The target was the SH3 domain-containing protein of the histone acetyltransferase Rv0428c-like family from Microbacteriaceae, and the sequence used may represent just one domain. The site on it was a mixed surface of beta strands and loops, carrying both nonpolar and charged side chains.

Target sequence: MSSAAAAAARFVTEAAIGTRVVVRRTIEGGVTDAVGYLRACGPVDCVVETKRGLVTIVLAEIVAAKEVPPPPAPRAPRHPFAD

The binder was a nanobody (VHH) of 126 residues, which started as: QVQLQESGGGLVQPGSSLRLSCAASGFTFSSSFMHWVRQAPGKGPEWVSIIDYSRGRPNYATSVKGRFSISRDNPSKTLYLQMNSLRPEDSAVYYCARAIPGKPVIDPNNIPEAYRGQGTQVTVSS

The two are predicted to dock like this:
Amino acid sequence: MSSAAAAAARFVTEAAIGTRVVVRRTIEGGVTDAVGYLRACGPVDCVVETKRGLVTIVLAEIVAAKEVPPPPAPRAPRHPFAD
Amino acid sequence: QVQLQESGGGLVQPGSSLRLSCAASGFTFSSSFMHWVRQAPGKGPEWVSIIDYSRGRPNYATSVKGRFSISRDNPSKTLYLQMNSLRPEDSAVYYCARAIPGKPVIDPNNIPEAYRGQGTQVTVSS
Repeated sequence: MSSAAAAAARFVTEAAIGTRVVVRRTIEGGVTDAVGYLRACGPVDCVVETKRGLVTIVLAEIVAAKEVPPPPAPRAPRHPFAD
Repeated sequence: QVQLQESGGGLVQPGSSLRLSCAASGFTFSSSFMHWVRQAPGKGPEWVSIIDYSRGRPNYATSVKGRFSISRDNPSKTLYLQMNSLRPEDSAVYYCARAIPGKPVIDPNNIPEAYRGQGTQVTVSS
């Protein structure tokens, strides 16, 4: 395990629940990213809520991870006569 | 074989409380993240809550935070959802679900049957 991968797993295990993260993990044939909110973390896995659903990620498969800023707030539709 | 059995739903008035239960078997409950998800008629599935297995820490969708409480009892392999201050928009079939590593618990259109029980209906109506 590289030192970068070890640091990434440590980041995930130490992050506060609710932190917005990007987690890159190995898959067959490459890597994939999960972007979203950290919803749970156990000793060997964690759960990230992405726009496509909640994904369970094995900590040992993580190659990079970091906190990311929240997405820009969408412009709320204004009341029809408020502009 | 994995089995999940939800119970405790019913017809209640707004402002009422209900406690849902989920009996689990066929997998190592004490090392699984457990979820509640729900689906209202004509709508896509909605994640409600998760509880971790090591420290029992809960997390909730914003729509239910402060009103719902998830808990687990590992010796009896039972998951619970205490639902307080119920609103008509909480009406749905509620499912308990287990995580499978590397697979989403729900996607925008579906709660895969392999991950959930048959569900329990909650109807909040005056």

Residues are numbered sequentially along each chain, not by an antibody scheme. Every structure and every effect on binding described here was computed rather than measured.

The first mutant carried Pro108Met in the binder's CDR3, the third of its complementarity-determining loops. The starting design could not be placed reliably on the target, so Pro108 had no assignable partners. The mutant scored about level with the start, which was retained. Its placement was also uncertain, leaving no contacts to interpret.

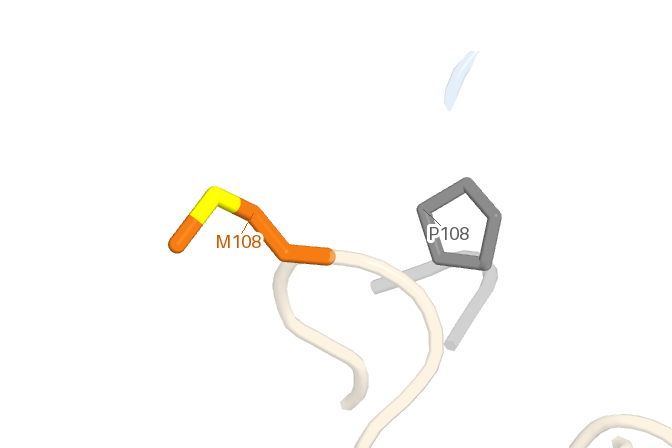
Pro108Met, with the old binder laid onto the new pose, the old side chain gray and the new one orange; target residues, blue in other close-ups, are too distant to be drawn. Only one of the repeated predictions is pictured each time, with dashes for its possible hydrogen bonds; some don't hold up in repeat predictions, and the text doesn't count them.

Ile100Thr put a smaller, more polar side chain at another CDR3 position with unknown contacts. It made no appreciable difference in silico and was set aside. The nanobody still had no well-defined position on the target.

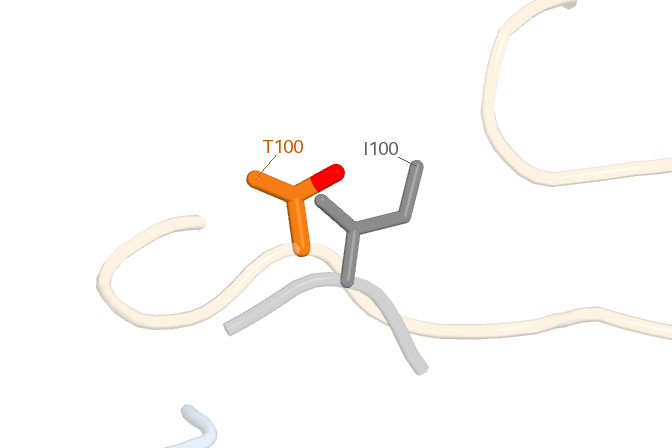
Ile100Thr, with no target residue near enough to be drawn.

In CDR2, Ser54Ala removed the hydroxyl from a serine whose partners were likewise undefined. Predicted affinity was essentially unchanged, and the binding mode remained unresolved, so serine stayed.

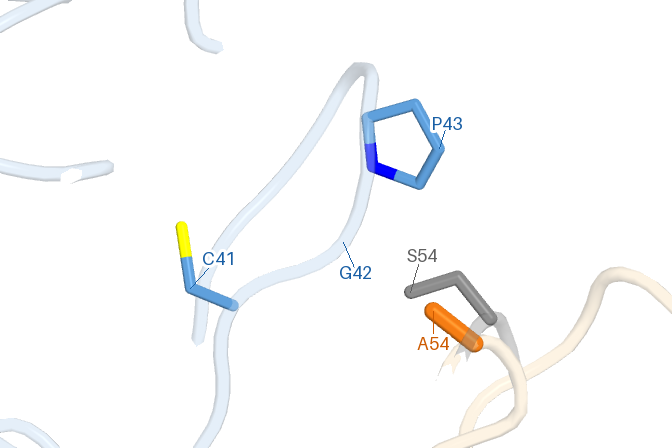
Ser54Ala beside target residues Cys41, Gly42 and Pro43.

Phe33His exchanged a CDR1 phenyl ring, not yet tied to any target residue, for a smaller and more polar imidazole. This mutant scored below the starting design. A loss of nonpolar surface may have been responsible, but neither model was dependable enough to show it.

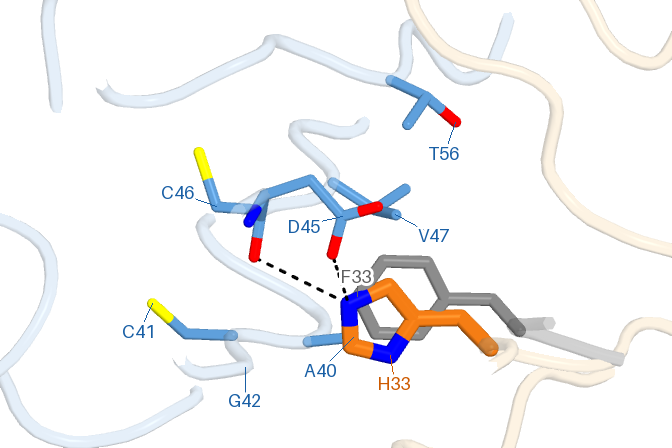
Phe33His with target residues including Ala40, Cys41, Asp45 and Val47.

Arg57Trp replaced a flexible, positively charged CDR2 residue, also without assignable contacts, with a bulky aromatic one. The substitution was expected to reduce affinity and was dropped. No trustworthy complex emerged to indicate whether charge or size was the cause.

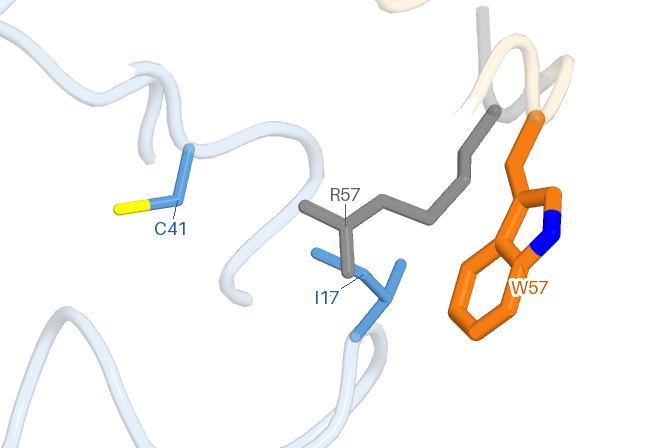
Arg57Trp near target residues Ile17 and Cys41.

Tyr53Thr kept a hydroxyl in CDR2 but removed the ring of a tyrosine whose surroundings were still uncertain. The mutant underperformed the start in silico. Its docking was unresolved too, so a need for tyrosine's reach or flat surface was only a conjecture.

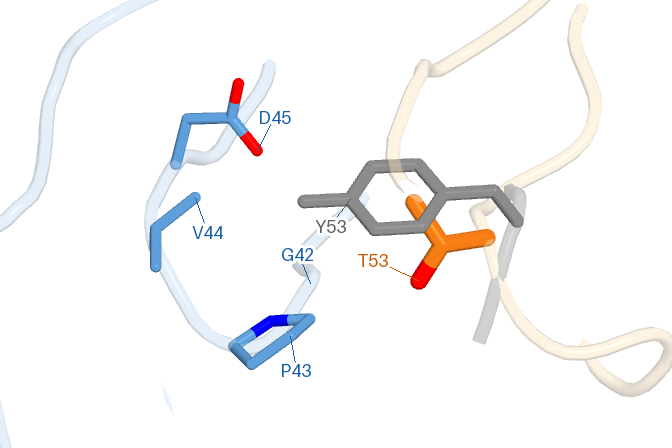
Tyr53Thr alongside target residues Gly42 to Asp45.

His35Ile, in CDR1, swapped a polar ring with no established partner for a branched hydrocarbon. This mutant outperformed the starting design in silico and became the best design so far. The nanobody now adopted a credible pose, with Ile35 resting against target Leu54. Matching one aliphatic side chain to another plausibly helped to settle the complex, since isoleucine can be buried without leaving polar atoms short of hydrogen bonds.

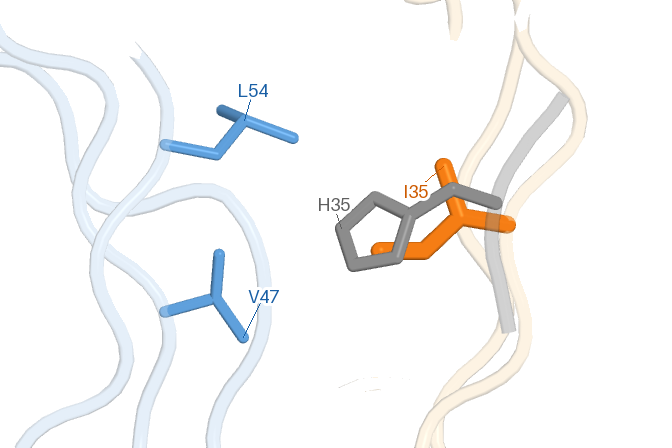
His35Ile with target residues Val47 and Leu54.

On that background, Pro104Tyr altered a CDR3 proline that only grazed target Leu54 and Val55. The substitution was expected to enhance affinity, and it was carried forward with His35Ile. Tyr104 lay against target Arg52, Gly53, Leu54 and Val55, where a loop runs into a strand. Its broad ring probably covered surface that the compact proline could not reach.

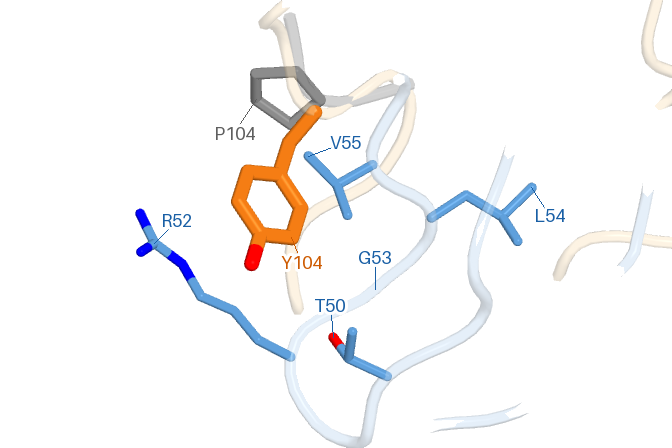
Pro104Tyr beside target Thr50 and Arg52 to Val55.

Tyr53Ile returned to the CDR2 tyrosine, which could now be seen packing against target Gly42 and Pro43 and hydrogen bonding to Asp45. The mutant scored far below the best design so far. Ile53 made no consistent contact, binder Ser54 lost its hold on target Pro43, and binder Ile50 shifted from target Ala40 and Val47 to Leu54. Together with the threonine result, this suggested that a short, branched side chain could not replace a ring that both covered the loop and delivered a hydroxyl to Asp45.

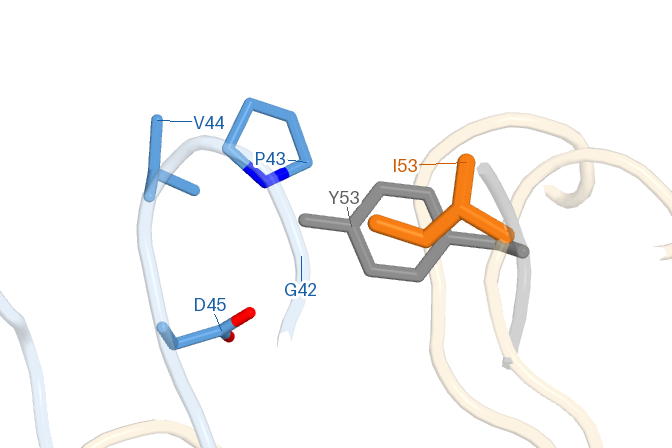
Tyr53Ile with target residues Gly42, Pro43, Val44 and Asp45.

Ser54Ala was then tested on the double mutant, in which the serine lay against target Pro43. The two designs performed comparably in silico, and serine was kept. Alanine touched the same proline, implying that the hydroxyl contributed little to this contact.

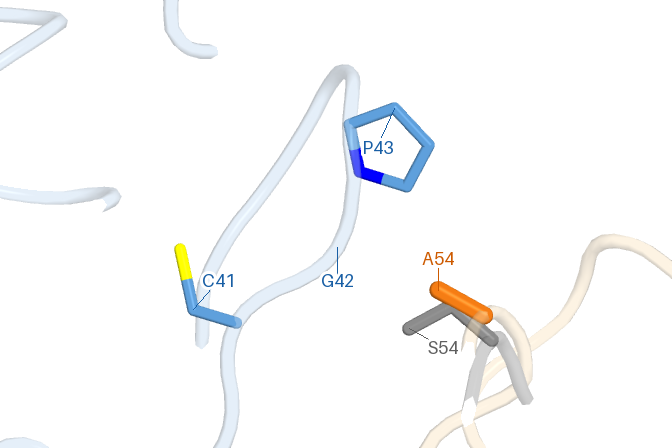
Ser54Ala next to target residues Cys41 to Pro43.

Ile50Glu introduced a negative charge at a CDR2 position that contacted target Arg39, Ala40 and Val47. It was expected to reduce affinity sharply and was rejected. The nanobody could no longer be positioned with confidence. Although a nearby arginine might seem to invite a salt bridge, the likelier effect was the cost of stripping water from a carboxylate beside alanine and valine.

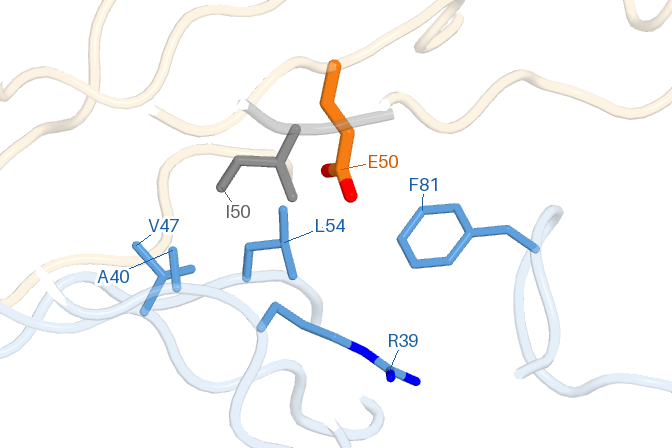
Ile50Glu among target residues Arg39, Ala40, Val47, Leu54 and Phe81.

Ile35Asn placed an amide of similar size where the binder's isoleucine met target Leu54. The mutant underperformed the best design so far by a wide margin in silico. Asn35 hardly reached the leucine, and hydrogen bonds vanished elsewhere: from binder Trp47 to target Glu49, from binder Asn59 to the backbone of target Arg39, and between the backbones of binder Lys103 and target Thr56. With both histidine and asparagine faring worse than isoleucine, a nonpolar contact here appeared to support the wider interface.

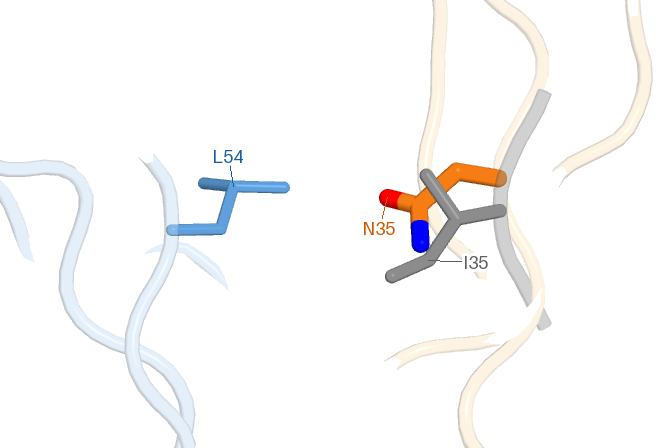
Ile35Asn with target residue Leu54.

Tyr104Leu substituted an aliphatic side chain for the CDR3 ring that spanned target Arg52 to Val55. It scored below the best design so far, so tyrosine remained. Leu104 still touched Gly53 and Val55 but not Arg52 or Leu54, suggesting that hydrophobicity alone did not make up for the ring's breadth.

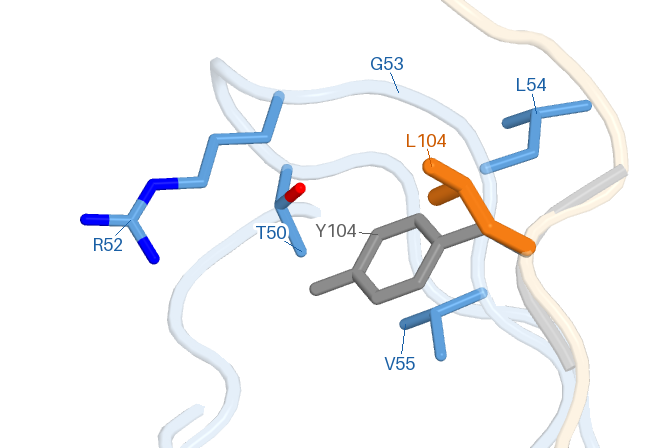
Tyr104Leu alongside target Thr50 and Arg52 to Val55.

Pro108Asn changed the CDR3 proline that, in the double mutant, leaned on target Arg52. This substitution was expected to enhance affinity greatly, and it joined His35Ile/Pro104Tyr in the best design so far. The backbone of Asn108 hydrogen bonded to that of Arg52. Nearby, binder Val105 gained packing against target Leu54, while binder Ile106 met target Gly53 and formed a backbone hydrogen bond with Leu54. Binder Ile50, meanwhile, gave up its contacts with target Ala40 and Val47.

Proline lacks a backbone NH and restricts the chain, so its removal may have let CDR3 pair more fully with the target's backbone. Methionine had made no difference at this position, but it was tested before the nanobody had a settled pose. The gain could therefore have depended on the earlier substitutions, on asparagine itself, or on both.

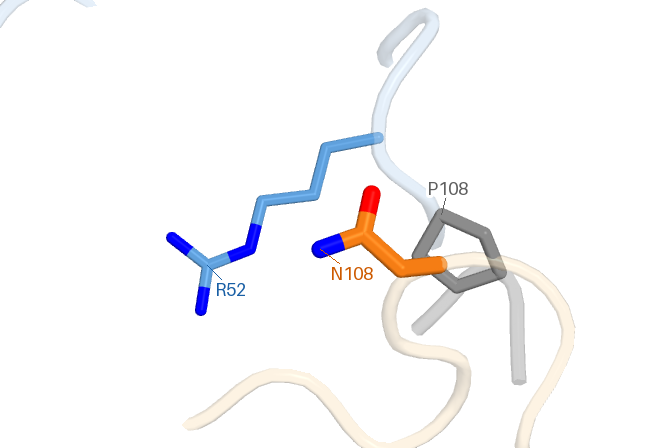
Pro108Asn with target residue Arg52.

In the resulting triple mutant, Tyr104Arg put a long, positively charged side chain in place of the ring lying along target Arg52 to Val55. It underperformed its parent in silico. Arg104 hydrogen bonded to target Thr50 and still packed against Arg52, Leu54 and Val55, but it lost Gly53 and brought its charge close to that of Arg52. Repulsion and the missing ring probably outweighed the added bond.

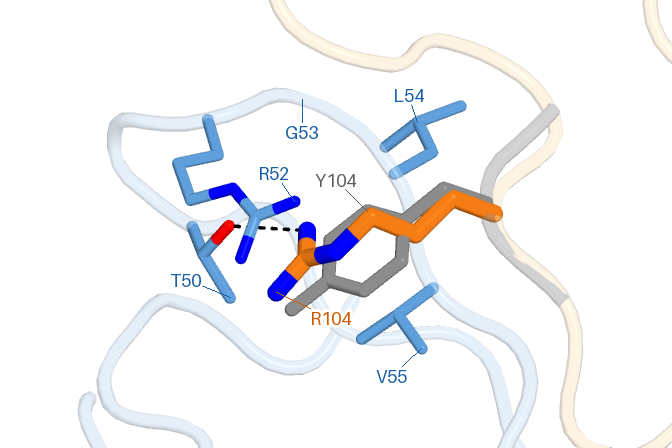
Tyr104Arg near target Thr50 and Arg52 to Val55.

Val105Tyr enlarged a CDR3 residue that both packed against target Leu54 and shared a backbone hydrogen bond with it. The mutant scored far below the best design so far. Tyr105 preserved both interactions and added a hydrogen bond to target Thr56, while binder Ile50 and Pro101 gained contacts with target Ala40 and Val58, respectively. However, the backbone bond between binder Ile106 and target Leu54 disappeared. The larger side chain may have pushed CDR3 out of alignment, at a cost that the extra contacts did not repay.

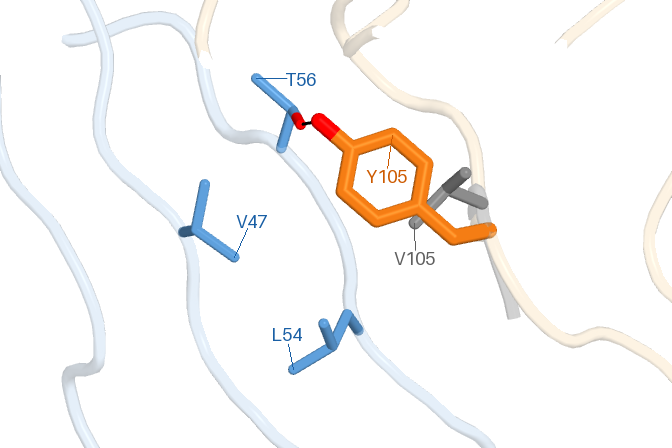
Val105Tyr with target residues Val47, Leu54 and Thr56.

The best design overall was His35Ile/Pro104Tyr/Pro108Asn, which far outperformed the start in silico and had a confidently predicted interface.

Final sequence: QVQLQESGGGLVQPGSSLRLSCAASGFTFSSSFMIWVRQAPGKGPEWVSIIDYSRGRPNYATSVKGRFSISRDNPSKTLYLQMNSLRPEDSAVYYCARAIPGKYVIDNNNIPEAYRGQGTQVTVSS

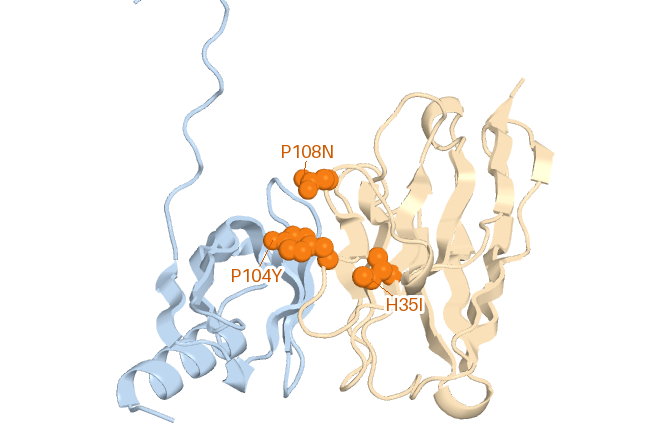
The whole final complex, with the target pale blue, the binder pale orange and the side chains of His35Ile/Pro104Tyr/Pro108Asn as orange spheres.

The predictions favored a binder whose CDR3 ran along target residues Arg52 to Thr56, backbone to backbone. Binder Gly102 and Lys103 paired with target Thr56, Val105 and Ile106 with target Leu54, and Asn108 with target Arg52, which also formed a salt bridge with binder Asp107. Within this loop, the preferred side chains were a broad aromatic at 104, a compact nonpolar one at 105, and asparagine rather than proline at 108.

Target Leu54 was the hydrophobic center of the modelled site, and binder position 35 did best with an aliphatic residue against it. Framework Trp47 touched the same leucine and hydrogen bonded to target Glu49, while binder Asn59 bonded to the backbone of target Arg39. The target's Ala40 to Val47 stretch favored aromatic partners, with binder Phe33 providing packing and Tyr53 both packing and a hydrogen bond to Asp45. Binder position 54 accepted either serine or alanine. The predictions argued against polar replacements at 33 and 35, short branched residues at 53, tryptophan at 57, leucine or a positive charge at 104, and a bulky ring at 105. Glutamate at 50 was also strongly disfavored, although Ile50 was no longer among the contacts in the final model.